# What Makes a Nanobody Fit This Target: A Guided Set of Trials

Target, a DUF1093 domain-containing protein from Pediococcus acidilactici: MGKKGLLLALISVLLLTFWKYYDDNYRYDTAYAVVKENPKAKRHIWRDEKNHQEVSYTFKYKFHFVLNNGEERDINYYLVKDKPVPLKMGKIVKAGINKEYVISKLQGVAGGHLPDNVKQKLE

Starting design, a nanobody: QVQLVESGGGLVQAGGSLRLSCAASGFTFSRFSMGWYRQAPGKEREFVAAISGTDGKKYYADSVKGRFTISRDNAKNTVYLQMNSLKPEDTAVYYCAVSRQRGIPPPVAPDYWGQGTQVTVSS

A model of the two together, with the target as the first chain:
Amino acid sequence: MGKKGLLLALISVLLLTFWKYYDDNYRYDTAYAVVKENPKAKRHIWRDEKNHQEVSYTFKYKFHFVLNNGEERDINYYLVKDKPVPLKMGKIVKAGINKEYVISKLQGVAGGHLPDNVKQKLE
Amino acid sequence: QVQLVESGGGLVQAGGSLRLSCAASGFTFSRFSMGWYRQAPGKEREFVAAISGTDGKKYYADSVKGRFTISRDNAKNTVYLQMNSLKPEDTAVYYCAVSRQRGIPPPVAPDYWGQGTQVTVSS
Repeated sequence: MGKKGLLLALISVLLLTFWKYYDDNYRYDTAYAVVKENPKAKRHIWRDEKNHQEVSYTFKYKFHFVLNNGEERDINYYLVKDKPVPLKMGKIVKAGINKEYVISKLQGVAGGHLPDNVKQKLE
Repeated sequence: QVQLVESGGGLVQAGGSLRLSCAASGFTFSRFSMGWYRQAPGKEREFVAAISGTDGKKYYADSVKGRFTISRDNAKNTVYLQMNSLKPEDTAVYYCAVSRQRGIPPPVAPDYWGQGTQVTVSS
């Protein structure tokens, strides 16, 4: 095994390590869910660095996401609002997700822009 | 496999100082908000301090503002709580926590907790 073979092996390990880091941290899949819960708001009070009191409301959802390839995942999501108004029941939402959590901002979606296989699996 | 390991707790006289550390692994540390919570015997766990992953903004409970300082070292995957001017009412188990949903204010949704470290302040 010459110096070129050892160098190629080291490069391969570095590339796999970088790819895993990228895949775990930046890569996500587009997924869709229907709002099927109407959770109660939790109110939170704290102070920021300027000693200004902040009030926020959170709503805990367990979304049943359907990916573009038809794969399904249950993922918890905390919606944070400055007012105690949850998502409307029956609304369709879109997000980028990985295996464990929501990565991107949750967005509302009109039903006409859903892939057919996703539309079939949403209730 | 998220790990949060607290250290630096102990017994200290009123007016004294302690520095807590929380070493983190198993997630991309720099992306997520980290916080400290505490629980005294017979009381509910309460928010102490938090630091945002996205902008480094710091948040404090009223009871500790001006005495405690939170910071983070992204190179060491460690969050710190500098506790000055300690009072007997600061006696509690202190928990490090992470919120693995990006873009939310840190006090509102920790989803993983460390094992805790005891802080005891004698009069």

Residues are numbered sequentially along each chain as shown. Structures and outcomes alike are computed: a model scored each interface, and nothing here was measured.

The site on the target has three parts. Strands supply H44, W46, R47, D48, S56, T58, Y77, Y78 and V80, a mix of aromatic, polar and charged side chains. A loop runs from E100 to K105, and a short helical stretch offers N25 and Y26. In the starting design, the nanobody's CDR1 sits by N25, Y26 and the target's Y101. Its CDR2 and the framework just after it lie along W46 to N51. Its CDR3 reaches across Y77, Y78 and V80 towards E100.

Each trial changes the best design so far, called the reference. Try to answer each question before reading the result.

## Trial 1: R102->Y

Does the R102->Y variant show enhanced predicted affinity over the reference? R102 is in the binder's CDR3, beside the target's 100-105 loop, where it makes only slight contact with I103.

Result: Yes, enhanced, by a plain margin in the prediction. The variant becomes the reference. Y102 now pairs backbone to backbone with the target's V102, and its side chain lies against I103, S104 and K105. Some contacts elsewhere disappear, including the hydrogen bond from the binder's T28 to N25. A likely reason for the gain is that the broad aromatic ring covers more of the loop than arginine did.

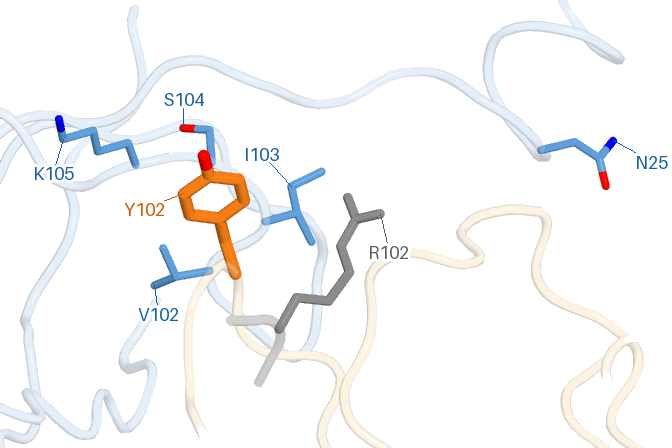
Close-up of R102->Y, with the old side chain in gray, the new one in orange, and the target's N25, V102, I103, S104 and K105 in blue. In every panel, a dashed line is a polar contact in that particular model; the description keeps to bonds found in a majority of the models.

## Trial 2: I104->V

Is the target predicted to be bound less tightly after I104->V? I104, also in CDR3, rests against the target's Y78.

Result: No, about equally tightly, so the reference stays. V104 keeps only a light touch on Y78. Valine is slightly smaller than isoleucine but just as greasy, which probably explains why so little changes.

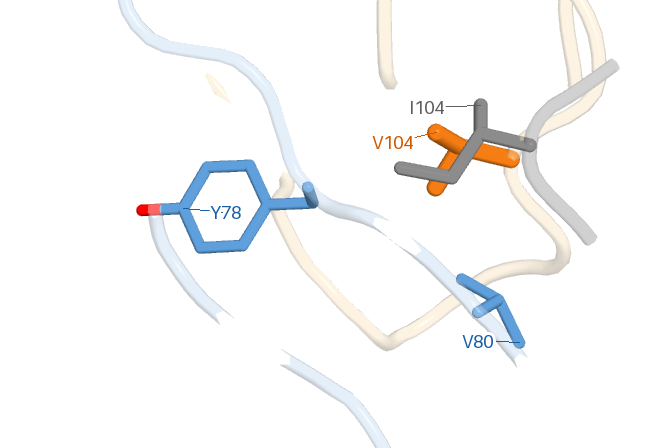
Close-up of I104->V beside the target's Y78 and V80.

## Trial 3: Y59->N

How is predicted binding affected by Y59->N? Y59 is in CDR2, with its ring against the target's W46.

Result: It isn't, really, and the reference is unchanged. N59 still lies against W46, and its side chain adds a hydrogen bond to the backbone of the target's R47. The new polar contact may make up for the lost aromatic ring.

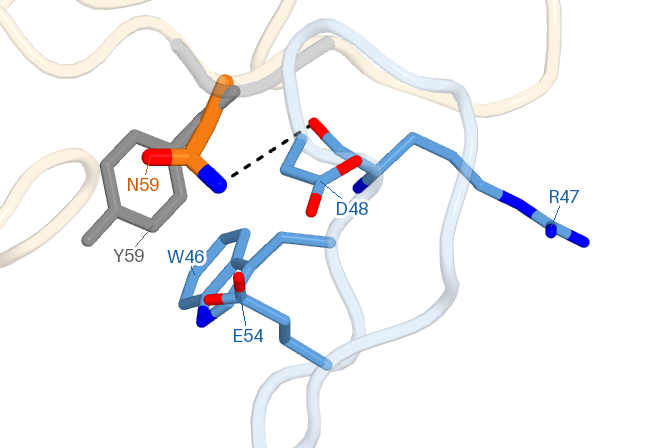
Close-up of Y59->N beside the target's W46, R47, D48 and E54.

## Trial 4: K58->M/Q101->V

Rate K58->M/Q101->V as positive, negative or null for predicted affinity. K58, in CDR2, forms a salt bridge with the target's E49. Q101, in CDR3, lies on Y77 and Y78, and its side chain hydrogen-bonds to the backbone of Y78.

Result: Negative, most likely, and by a large margin. The reference stays. The model no longer settles on one way of docking, so there are no new contacts to interpret. Both replacements swap a polar or charged side chain for a greasy one that cannot make the old bonds, which may be the trouble. The pair was made together, so this trial cannot divide the blame.

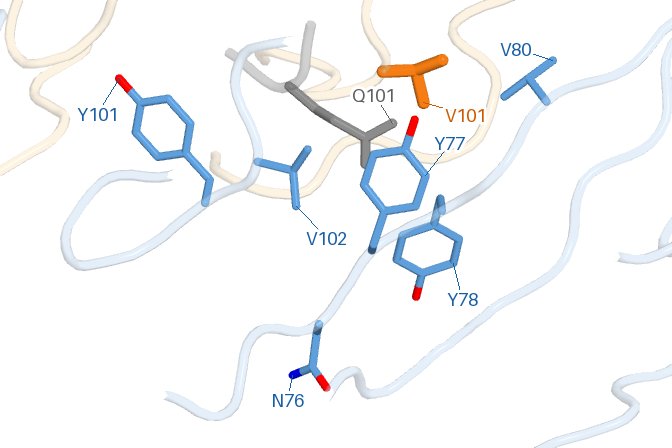
Close-up of the Q101->V part of the double replacement, beside the target's N76, Y77, Y78, V80, Y101 and V102.

## Trial 5: A109->L

Does the A109->L variant show enhanced predicted affinity over the reference? A109 sits late in CDR3, its small side chain against the target's Y78.

Result: No, comparable, and the reference is kept. L109 stays on Y78. Around it, contacts are traded: the binder's K57 gives up its salt bridge with E54 and moves onto W46, while R100 and D111 gain hydrogen bonds to the target's Y101. These gains and losses may roughly cancel.

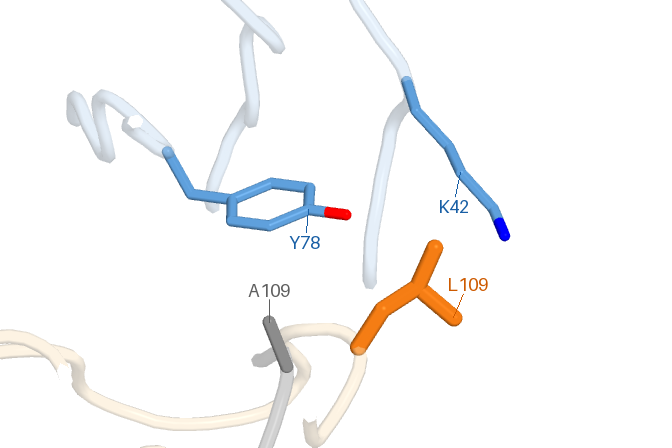
Close-up of A109->L beside the target's K42 and Y78.

## Trial 6: K58->N

Is the target predicted to be bound less tightly after K58->N? In the reference, K58 of CDR2 lies against the target's E49 and forms a salt bridge with it.

Result: No, about equally tightly, so the reference stands. N58 remains against E49 and replaces the salt bridge with a hydrogen bond. A polar partner for E49 seems to be enough here, even without a positive charge.

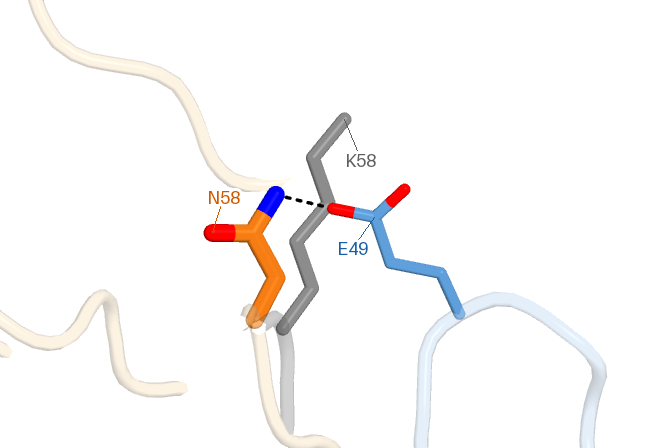
Close-up of K58->N beside the target's E49.

## Trial 7: R100->Y/Q101->L

How is predicted binding affected by R100->Y/Q101->L? Both residues are in CDR3. R100 forms a salt bridge with the target's E100 and lies against Y101. Q101 covers Y77 and Y78 and bonds to the backbone of Y78.

Result: Negatively, and strongly so. The reference stays. Again the model finds no docking it trusts, leaving no contacts to compare. Tyrosine cannot pair with E100 by charge, and leucine cannot hydrogen-bond through its side chain, so either loss could contribute. The trial does not separate them.

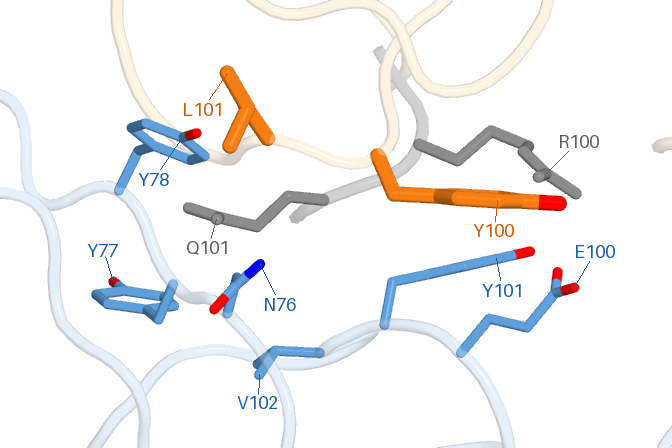
Close-up of R100->Y/Q101->L, with the variant laid onto the earlier design's pose, beside the target's N76, Y77, Y78, E100, Y101 and V102.

## Trial 8: P106->W

Rate P106->W as positive, negative or null for predicted affinity. P106 lies in the run of prolines in CDR3 and makes only slight contact with the target's W46.

Result: Positive, most likely, and by a large margin. This variant is the new reference. W106 spreads over the target's H44, S56, T58 and V80. The shift has costs: K57 loses its salt bridge with E54, and P107 comes away from W46. The large aromatic side chain probably more than repays them by covering strand surface that proline left largely open.

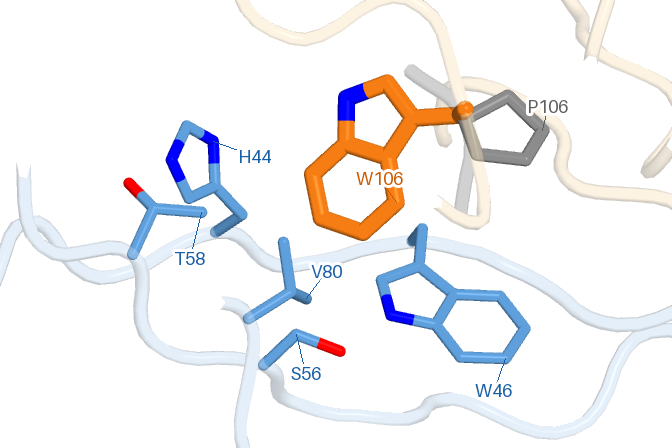
Close-up of P106->W beside the target's H44, W46, S56, T58 and V80.

## Trial 9: T28->V/P105->D

Does the T28->V/P105->D variant show enhanced predicted affinity over the reference? T28, in CDR1, lies against the target's N25 and hydrogen-bonds to it. P105, in CDR3, rests on V80.

Result: No, diminished, by a plain margin in the prediction. The reference stays. V28 sits against N25 and Y26, but D105 holds no lasting contact with the target. The binder's W106 also loses its hold on S56 and T58. A charged side chain suits greasy V80 poorly, which may be part of the cost, though the two replacements came together and neither can be singled out.

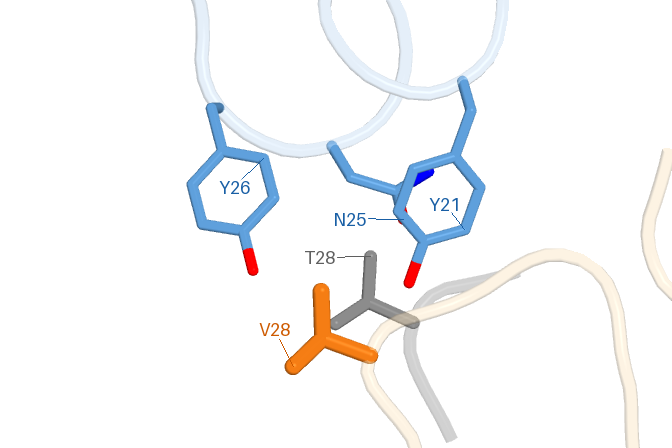
Close-up of the T28->V part of the double replacement, beside the target's Y21, N25 and Y26.

## Trial 10: Y102->L

Is the target predicted to be bound less tightly after Y102->L? In the reference, Y102 of CDR3 pairs backbone to backbone with the target's V102 and covers I103, S104 and K105.

Result: Yes, less tightly, so the reference is kept. L102 touches only I103, and the backbone pairing is gone. Nearby, the binder's Q101 loses its packing against Y78. Leucine is greasy but lacks the broad ring, and it probably leaves too much of the loop uncovered.

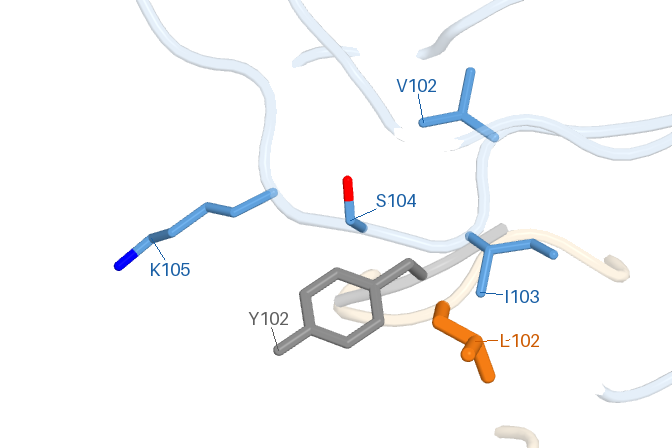
Close-up of Y102->L beside the target's V102, I103, S104 and K105.

## Trial 11: Q101->H

How is predicted binding affected by Q101->H? Q101 of CDR3 lies across the target's Y77 and Y78, with a side-chain hydrogen bond to the backbone of Y78. Here it is changed alone.

Result: Negatively, by a large margin, and the reference stays. The model loses its confidence in how the two proteins dock, so the contacts cannot show why. Histidine is polar too, which suggests that polarity alone is not enough and that glutamine's particular shape matters.

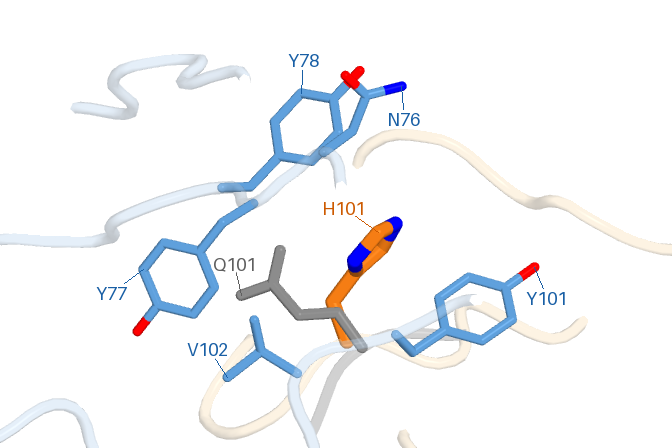
Close-up of Q101->H beside the target's N76, Y77, Y78, Y101 and V102.

## Trial 12: Y102->R

Rate Y102->R as positive, negative or null for predicted affinity. The tyrosine at this CDR3 position spans the target's I103, S104 and K105 and pairs with V102 through the backbone.

Result: Negative, most likely, by a plain margin. The reference is unchanged. R102 reaches I103, and its side chain hydrogen-bonds to the backbone there, but contact with S104 and K105 is lost. Arginine's positive charge is also a poor match for nearby K105, which may add to the loss of the ring.

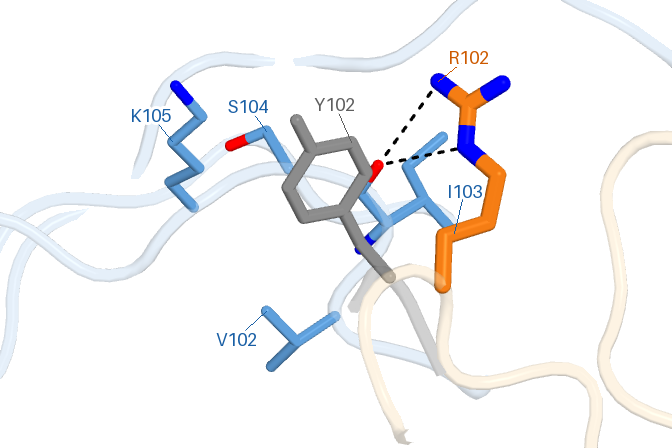
Close-up of Y102->R beside the target's V102, I103, S104 and K105.

## Trial 13: T28->N

Does the T28->N variant show enhanced predicted affinity over the reference? T28 of CDR1 touches the target's N25 and hydrogen-bonds to it.

Result: No, comparable, so the reference stays. N28 makes only light contact with N25 and Y26, and the hydrogen bond is gone. That bond probably contributes little to the predicted binding.

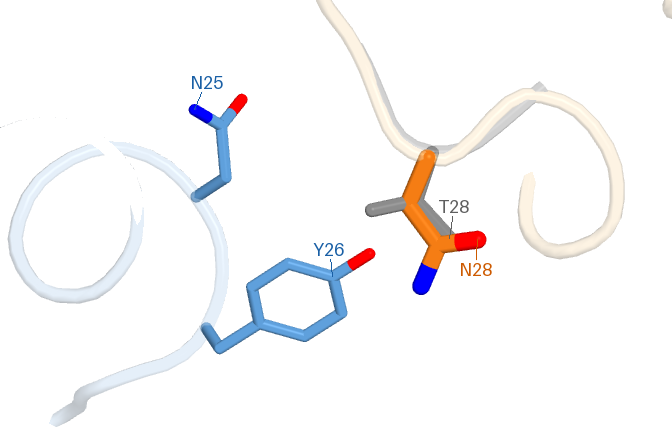
Close-up of T28->N beside the target's N25 and Y26.

## Trial 14: Y102->I

Is the target predicted to be bound less tightly after Y102->I? The residue being replaced is the CDR3 tyrosine that lies along the target's I103, S104 and K105.

Result: Yes, less tightly, and the reference is kept. I102 rests on I103 alone, without the backbone pairing to V102. The binder's W106 also comes away from T58. As a compact greasy side chain, isoleucine probably covers too little of this loop.

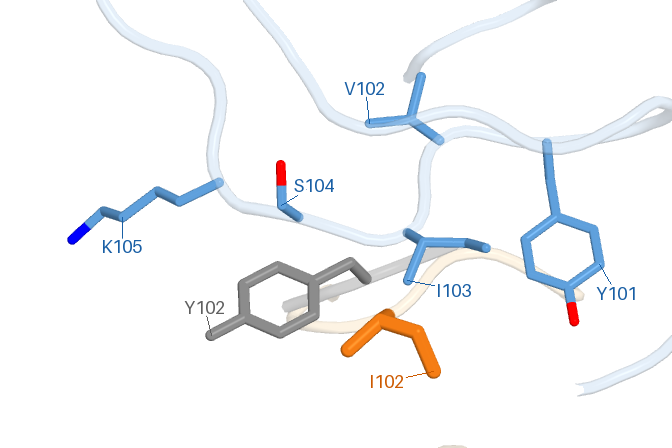
Close-up of Y102->I beside the target's Y101, V102, I103, S104 and K105.

## Trial 15: G53->S/I104->L

How is predicted binding affected by G53->S/I104->L? G53, in CDR2, has no lasting contact with the target. I104, in CDR3, now only grazes Y78 and V80.

Result: Positively, by a plain margin, and the double variant becomes the reference. Yet S53 still makes no lasting contact, and L104 touches Y78 and V80 as lightly as before. Elsewhere, the binder's K57 regains its salt bridge with E54, while Y60 no longer lies against R47. The contacts do not clearly explain the gain, and neither replacement can claim it alone.

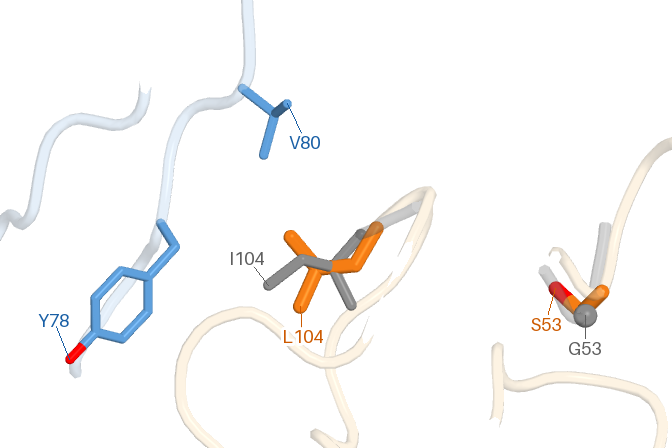
Close-up of G53->S/I104->L beside the target's Y78 and V80.

## Trial 16: Y102->N

Rate Y102->N as positive, negative or null for predicted affinity. Y102 still pairs with the backbone of the target's V102 and covers I103, S104 and K105.

Result: Negative, most likely, by a plain margin, so the reference stays. N102 hydrogen-bonds through its side chain to the backbone of I103 and lies against that residue only. The K57 salt bridge with E54 is lost as well. One hydrogen bond probably does not replace the cover given by the ring.

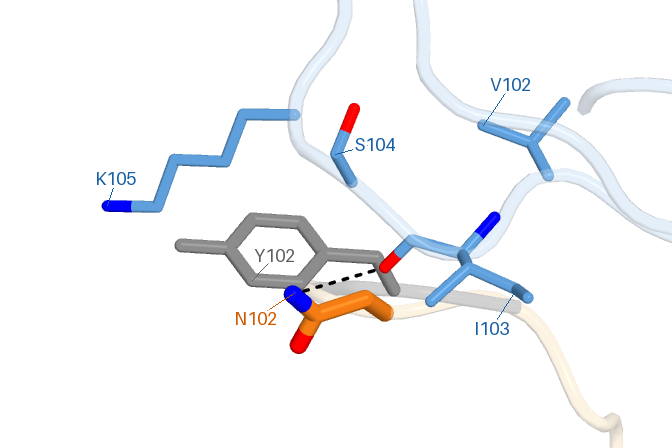
Close-up of Y102->N beside the target's V102, I103, S104 and K105.

## Trial 17: T28->I

Does the T28->I variant show enhanced predicted affinity over the reference? T28 of CDR1 now hydrogen-bonds to the target's Y26.

Result: No, comparable, and the reference stays. I28 lies against N25 and Y26, and its own backbone hydrogen-bonds to N25. The binder's R31 also gains a hydrogen bond to the backbone of N25. Even these extra contacts bring no predicted gain, so this edge of the interface probably has little influence.

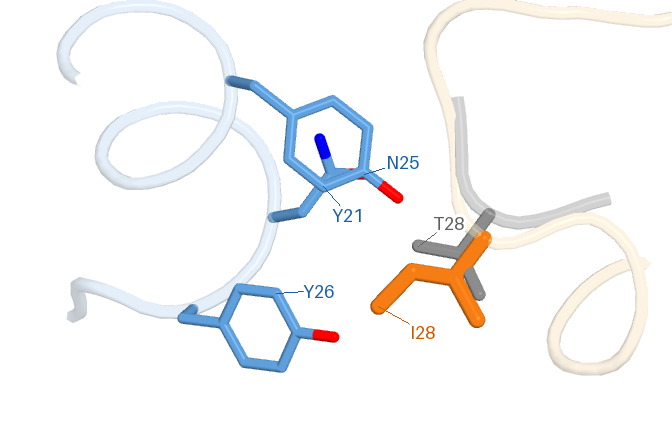
Close-up of T28->I beside the target's Y21, N25 and Y26.

## The best design

The overall best is the reference set in trial 15. It carries R102->Y, P106->W and G53->S/I104->L, and is predicted to bind far better than the starting design.

Final design: QVQLVESGGGLVQAGGSLRLSCAASGFTFSRFSMGWYRQAPGKEREFVAAISSTDGKKYYADSVKGRFTISRDNAKNTVYLQMNSLKPEDTAVYYCAVSRQYGLPWPVAPDYWGQGTQVTVSS

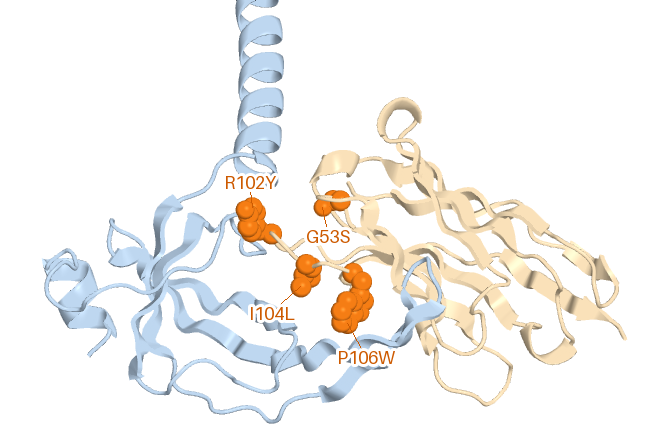
The whole final complex, with the target in pale blue, the binder in pale orange, and the side chains that differ from the start as orange spheres.

## What this target wants from a binder

The predictions favor a CDR3 that does most of the work. At position 106, they favor a large aromatic side chain: tryptophan covers the target's H44, S56, T58 and V80, where proline did little. At 102, they favor tyrosine, which lies along I103, S104 and K105. Arginine, leucine, isoleucine and asparagine all fare worse there, whether charged, greasy or polar.

Keep glutamine at 101, against Y77 and Y78. Histidine alone is predicted to be very costly, and valine and leucine each appeared in a pair that failed badly. Keeping R100 opposite the target's E100 also looks sensible, because opposite charges attract, but it was changed only alongside Q101.

CDR2 is more forgiving. Facing E49, position 58 accepts lysine or asparagine; methionine is doubtful, having been tried only with a harmful change at 101. Position 59 accepts tyrosine or asparagine against W46. In CDR1, position 28 tolerates threonine, asparagine or isoleucine, so it is an unlikely place to find large gains.

Near Y78 and V80, position 104 suits greasy side chains. Valine matches isoleucine, and leucine belongs to a winning pair whose credit is shared with G53->S. Position 109 takes alanine or leucine equally well. Be wary of a negative charge at 105, beside V80, although that warning rests on a double replacement.

In short, the predictions favor broad aromatic cover at 102 and 106, an untouched Q101, and polar or charged partners for the target's charged residues.